# Mutating a helical minibinder against an S8 family serine peptidase

The starting design was a 66-residue helical minibinder that lay across the strands of its target, an S8 family serine peptidase from Enterobacteriaceae. Every structure and effect described here was computed, not measured.

Target sequence: MKIITLFMIFFLTSCTTHNEQKTYENTERVIVTYSEGSKSIILADASRAGLPVVYEMNNMNIVVLSIPEKNVEQVIKRLESLDGVLGVQKDRKEVSLQ

Starting design: SEFDEFLDGLSEEELRILVSRALRILEKAENENEAAGGALSPAVEMRVRMAEKIIRKYREILEKQQ

The predicted pose of the binder on its target:
């Protein structure tokens, strides 16, 4: 790995604090990446299931949902089946540099 | 650029790990921008640009799989 690339990755990980984004107790943040025009399908599903939307990045077609830990695998599987969902992943907590 | 070449060499799993970090950087930058009244420091802007490149690369890979 080139030194410049390692330096850039190091910049991406710097200045992370233990006071992170709001996290509901006993929940997981899940990152949903969607195709253009499909956000409403995801929001309708989240609203029906009572899942809070905790972050949106519309210019990148990403929405982050808060999902109860006990259901998270089931909800991920359901989200992956929705039309226009490109990928679903758990949001990893900041553990490596804290 | 060298960063673009680095991203081209990553697996989807490696990109997913970076996407999580990139989103935290962007969320933090949005909060700082609101608090600071519009302008971000050059160092923060650099991190934002790199975070956006990571997310765009990930989305490109996902779209090709569809």
């Amino acid at each position: 790995m080139k030194i410049i690339t390692l330096f850039m990755i190091f910049f991406l990980t710097s200045c992370t604090t233990h006071n992170e984004q709001k996290t509901y107790e006993n929940t997981e943040r899940v990152i949903v990446t969607y195709s253009e025009g499909s956000k409403s399908i995801i929001l309708a599903d989240a609203s029906r299931a009572g899942l809070p939307v905790v972050y949106e990045m519309n210019n990148m077609n990403i929405v982050v949902l808060s999902i109860p830990e006990k259901n998270v695998e089931q909800v991920i599987k359901r989200l992956e089946s929705l039309d226009g969902v490109l990928g679903v992943q758990k949001d990893r907590k900041e553990v490596s540099l804290q | 650029s060298e960063f673009d070449e680095f991203l081209d060499g990553l697996s989807e799993e490696e990109l997913r790990i970076l996407v999580s970090r990139a989103l935290r950087i962007l969320e933090k930058a949005e909060n700082e921008n609101e608090a600071a009244g519009g302008a971000l420091s050059p160092a923060v802007e650099m991190r934002v640009r790199m975070a956006e490149k990571i997310i765009r690369k990930y989305r490109e890979i996902l779209e090709k799989q569809q």

On the binder's second helix, Leu23 and Leu26 rested on a hydrophobic patch formed by target Ile31, Met57 and Ile62. Binder Arg24 and Glu27 made salt bridges with target Asp91 and Arg29, respectively, and binder Glu27 and Glu30 met target Tyr55. The third helix gathered Glu52, Ile55, Arg56 and Arg59 around the target's Met60 loop, while its Leu62 lay against target Thr33 and Leu86.

## Round 1: Ile55Phe

After Ile55Phe, the modelled interface was more stable than in the starting design. Isoleucine had touched only target Met60, whereas phenylalanine also reached target Ile62. Binder Leu23 traded its own contact with that isoleucine for target Tyr55 and Val64. The larger ring probably filled the hydrophobic patch better, outweighing the loss of two hydrogen bonds elsewhere. This design became the current lead.

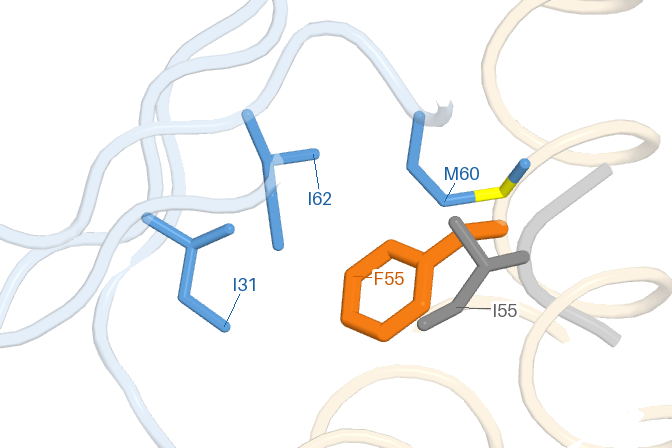
Ile55Phe beside target Ile31, Met60 and Ile62, with the old side chain gray, the new one orange and target residues blue. Here and below, any dashes link polar atoms that lie close in one sampled model; the text goes by what most predictions agree on, which may be fewer bonds.

## Round 2: Phe6Val

Taken on its own, Phe6Val appeared neutral for predicted binding. The phenylalanine, on the first helix, had no steady target contact, while valine touched Lys2 and Thr5 at the target's N-terminus. These peripheral contacts apparently added little, and the current lead stayed.

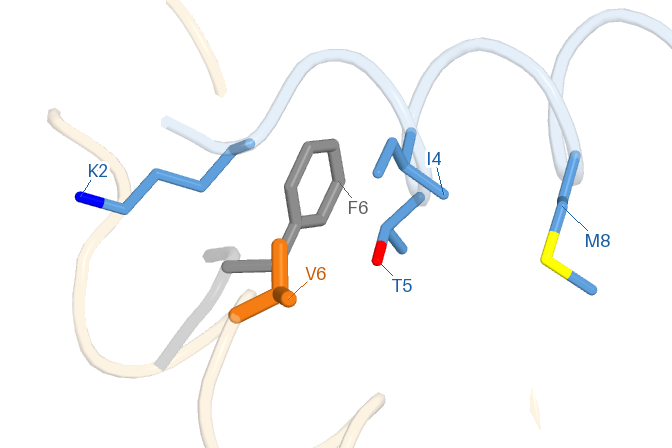
Phe6Val with target Lys2, Ile4, Thr5 and Met8.

## Round 3: Leu62Ser

The predicted effect of Leu62Ser on binding was strongly negative. Leucine had spanned target Thr33 and Leu86, but serine kept only Leu86, and binder Phe55 also came off target Met60. A small polar side chain probably left this largely nonpolar surface poorly covered.

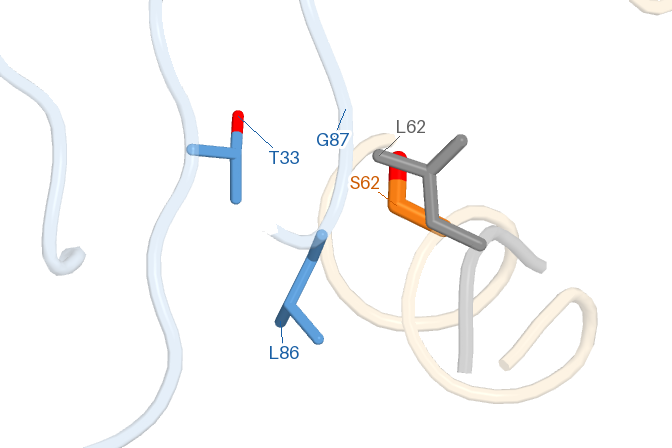
Leu62Ser with target Thr33, Leu86 and Gly87.

## Round 4: Leu62His

With Leu62His, predicted binding deteriorated sharply from the current lead. Histidine likewise kept target Leu86 and lost Thr33, and binder Tyr58 picking up that threonine was no rescue. Since both a small and a bulky polar residue fared badly, the site seemed to need leucine's shape and hydrophobicity. Leucine was retained.

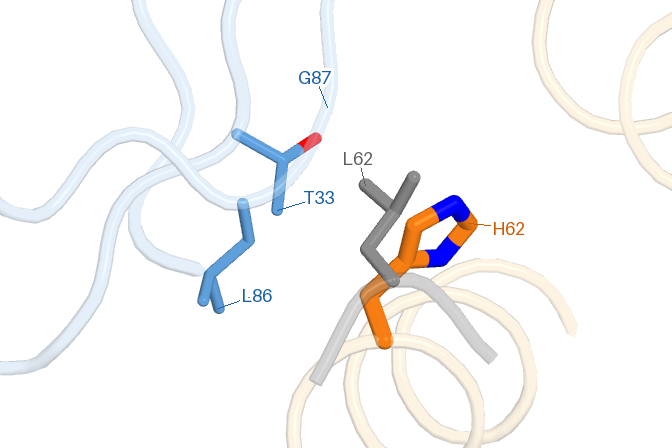
Leu62His with target Thr33, Leu86 and Gly87.

## Round 5: Arg21Phe and Glu27Val

The binder carrying Arg21Phe and Glu27Val underperformed the current lead in the predictions. Arg21, on the second helix, had lacked a steady partner, whereas phenylalanine leaned on target Val95 and Leu97. Valine at position 27 still touched target Tyr55 but could not keep the salt bridge to target Arg29. The pose shifted, and this round alone could not apportion the loss between the mutations.

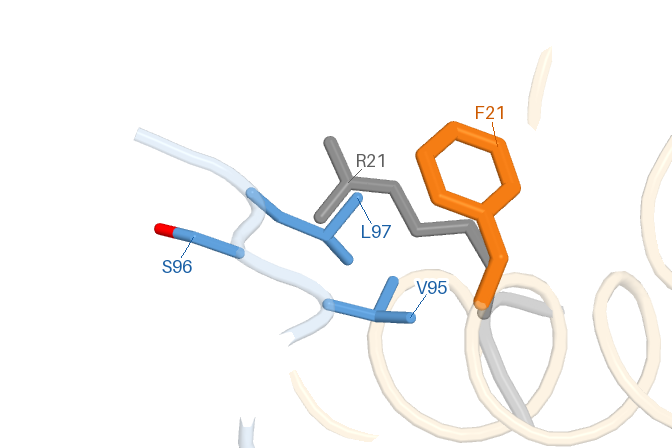
Arg21Phe with target Val95, Ser96 and Leu97, the old binder laid onto the new pose.

## Round 6: Arg21Phe

Our calculations indicated that Arg21Phe alone strongly disfavored complex formation. The ring gained target Val95, and binder Glu52 lost target Met57, changes too modest to explain so large a drop. The pair in round 5 had suffered less, suggesting that phenylalanine was the liability there and that Glu27Val had partly offset it.

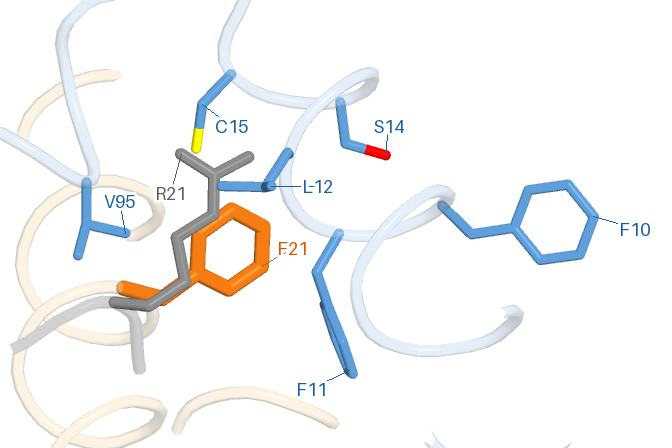
Arg21Phe with target Phe10, Phe11, Leu12, Ser14, Cys15 and Val95.

## Round 7: Arg21Lys and Glu27Met

After Arg21Lys and Glu27Met, the modelled interface was about as stable as the current lead's. Lysine kept the positive charge and touched target Leu12. Methionine gave up the salt bridge but lay along both target Arg29 and Tyr55, so packing may have stood in for the charge pair. The bridge was apparently dispensable in this combination, though neither mutation was carried forward.

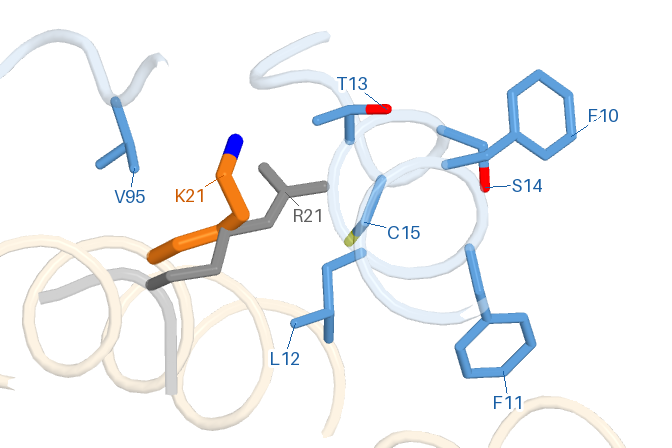
Arg21Lys with target residues Phe10 through Cys15 and Val95.

## Round 8: Arg21Val

By itself, Arg21Val appeared to disfavor predicted binding heavily. The binder adopted a different pose, in which this formerly unengaged position sat on target Ile31 and Ile62. A new hydrophobic spot on the helix may have competed with the original binding face for that patch.

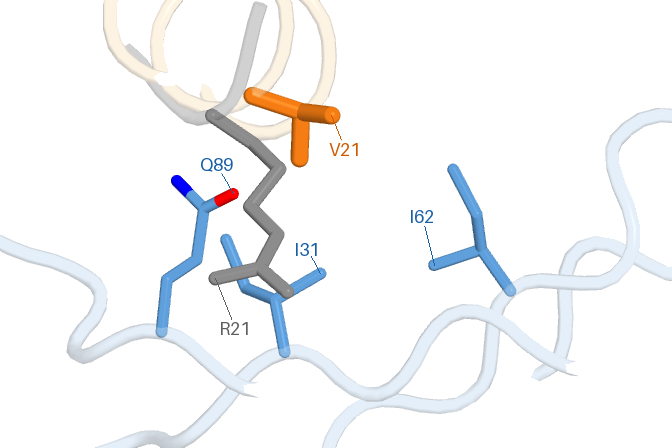
Arg21Val with target Ile31, Ile62 and Gln89, the old binder laid onto the new pose.

## Round 9: Glu52Thr

Glu52Thr had a negative effect on computed binding. Glutamate had lain against target Met57 and Met60, while threonine reached only Met60, and the pose shifted. Binder Phe55 picked up target Met57, but the shorter, branched threonine, which also suits a helix less well, was probably a poorer fit at this edge.

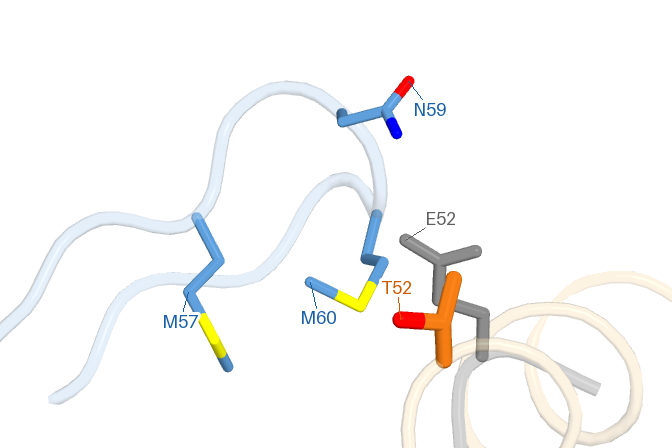
Glu52Thr with target Met57, Asn59 and Met60.

## Round 10: Glu27Ser

Predicted binding deteriorated after Glu27Ser. Serine lost the salt bridge to target Arg29 and only grazed target Tyr55. Valine and methionine had also given up the bridge, but both had stayed against the tyrosine. Although those came with second mutations, the comparison suggested that position 27 needed enough side chain to cover the ring.

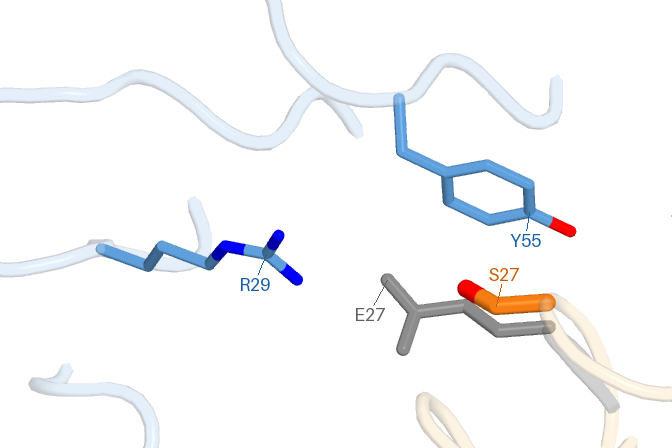
Glu27Ser with target Arg29 and Tyr55.

## Round 11: Val19Ser

With Val19Ser, the binder was predicted to fall short of the current lead. Valine, on the second helix, had nestled against target Ile31 and Gln89. Serine hydrogen-bonded to Gln89 but left Ile31, and binder Glu13 and Ser20 lost contacts with target Arg92. The new hydrogen bond probably did not repay the lost nonpolar packing.

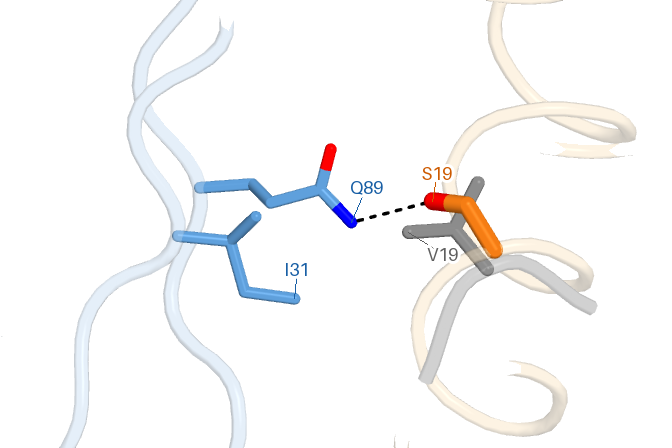
Val19Ser with target Ile31 and Gln89.

## Round 12: Phe6Leu

The calculations showed Phe6Leu to be roughly neutral toward complex formation. Neither side chain touched the target steadily, so, as with valine, the choice of hydrophobic residue here seemed to matter little. The current lead still carried only Ile55Phe.

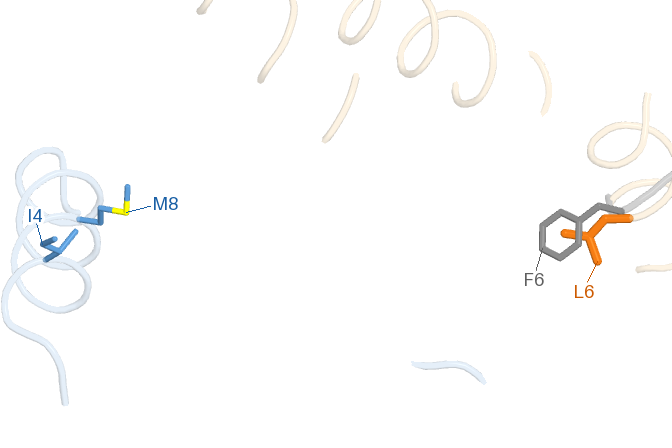
Phe6Leu with target Ile4 and Met8.

## Round 13: Leu26Ile and Lys64Gln

The interface after Leu26Ile and Lys64Gln was predicted to be more stable. Isoleucine kept leucine's contact with target Met57, and position 64, on the third helix, had no steady partner before or after. Nearby, binder Glu30 regained its hydrogen bond and packing with target Tyr55, and binder Phe55 took over target Met57 from binder Glu52. A snugger fit around that methionine was plausible, but neither mutation was tested alone. Both entered the current lead.

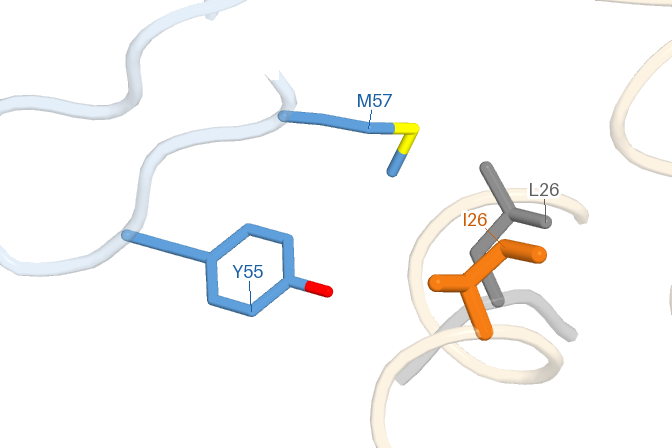
Leu26Ile with target Tyr55 and Met57.

## Round 14: Ile61Val

On its own, Ile61Val appeared to favor binding in the predictions. Neither side chain at this third-helix position contacted the target steadily. Binder Arg24 actually lost a hydrogen bond to the backbone of target Arg92 and came near its positive charge, so the contacts did not explain the gain. The smaller residue may have adjusted how the binder's helices packed. It was carried into the current lead.

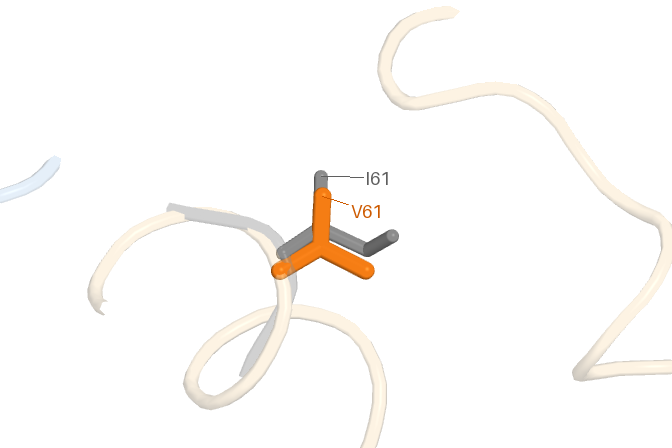
Ile61Val, with no target residue close enough to be drawn.

## Round 15: Glu45Gln

The computed effect of Glu45Gln on binding was negative. This third-helix position had no steady target contact in either form. Binder Ser20 and Arg24 even gained hydrogen bonds to the backbone of target Arg92, so the contacts offered no reason for the loss. Glutamate stayed.

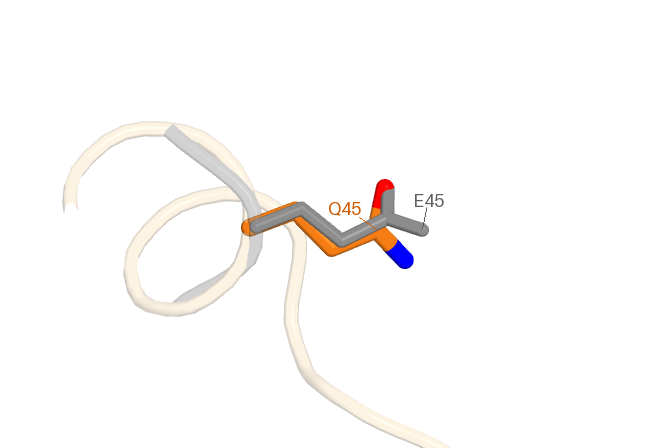
Glu45Gln, the old binder laid onto the new pose, with no target residue close enough to be drawn.

## Round 16: Arg21Lys

Modelled binding weakened with Arg21Lys alone. Neither arginine nor lysine had a steady target partner, leaving the cause unclear. Lysine had been tolerated in round 7, but alongside Glu27Met and in an earlier lead, so keeping the charge was not always enough.

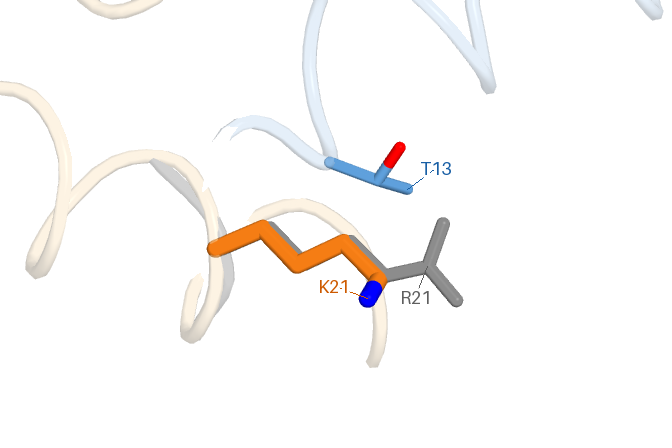
Arg21Lys with target Thr13, the old binder laid onto the new pose.

## Round 17: Arg24Tyr and Phe55Tyr

The binder with Arg24Tyr and Phe55Tyr was predicted to perform far below the current lead. Arg24 had formed a salt bridge with target Asp91, despite lying near target Arg29 and Arg92. In the different pose that emerged, Tyr24 rested on target Gln89. Position 55 lost target Met57, Met60 and Ile62 altogether. Removing the charge pair or pushing a hydroxyl into the hydrophobic patch could each have been responsible, and neither mutation was kept.

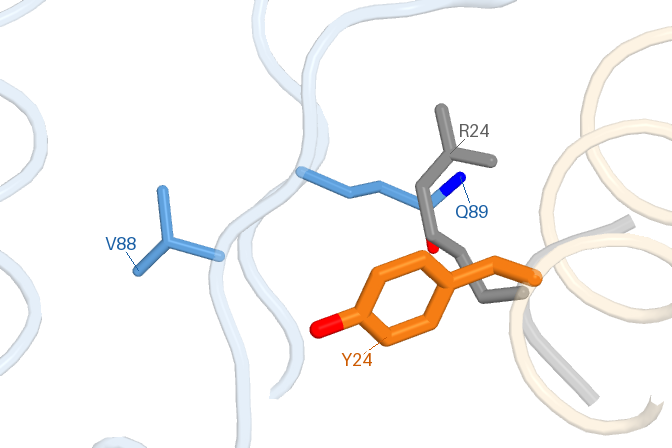
Arg24Tyr with target Val88 and Gln89, the old binder laid onto the new pose.

## The final design

The best design was the lead from round 14, carrying Leu26Ile, Ile55Phe, Ile61Val and Lys64Gln. Its predicted binding was far better than the starting design's, and its interface was modelled with confidence.

Final design: SEFDEFLDGLSEEELRILVSRALRIIEKAENENEAAGGALSPAVEMRVRMAEKIFRKYREVLEQQQ

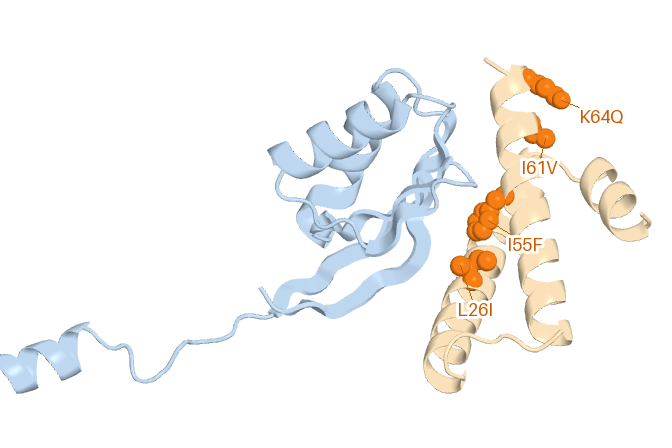
The whole final complex, target pale blue and binder pale orange, with side chains that differ from the start as orange spheres.

## What this target wants from a binder

The predictions favored nonpolar coverage of the target's strands and Met60 loop. Binder Phe55 covered target Met57, Met60 and Ile62, with binder Ile26 also on Met57. Binder Val19 and Leu23 shared target Ile31, and binder Leu62 spanned target Thr33 and Leu86.

Around this core, they favored long side chains able to pack as well as make polar contacts. Position 27 needed to cover target Tyr55, alongside binder Glu30, and position 52 did better with glutamate than threonine beside the target's methionines. Binder Arg24 paired with target Asp91, while binder Arg16 and Arg59 held target Gln89 and the Met60 backbone, although none of these arginines was tested singly.

The predictions argued against polar replacements at binder positions 19 and 62, serine at 27, hydrophobic residues at 21, and the paired tyrosines at 24 and 55. Position 6 was tolerant, but Arg21, Glu45 and Val61 were each preferred without steadily touching the target, so a lack of contacts did not make a position free to change.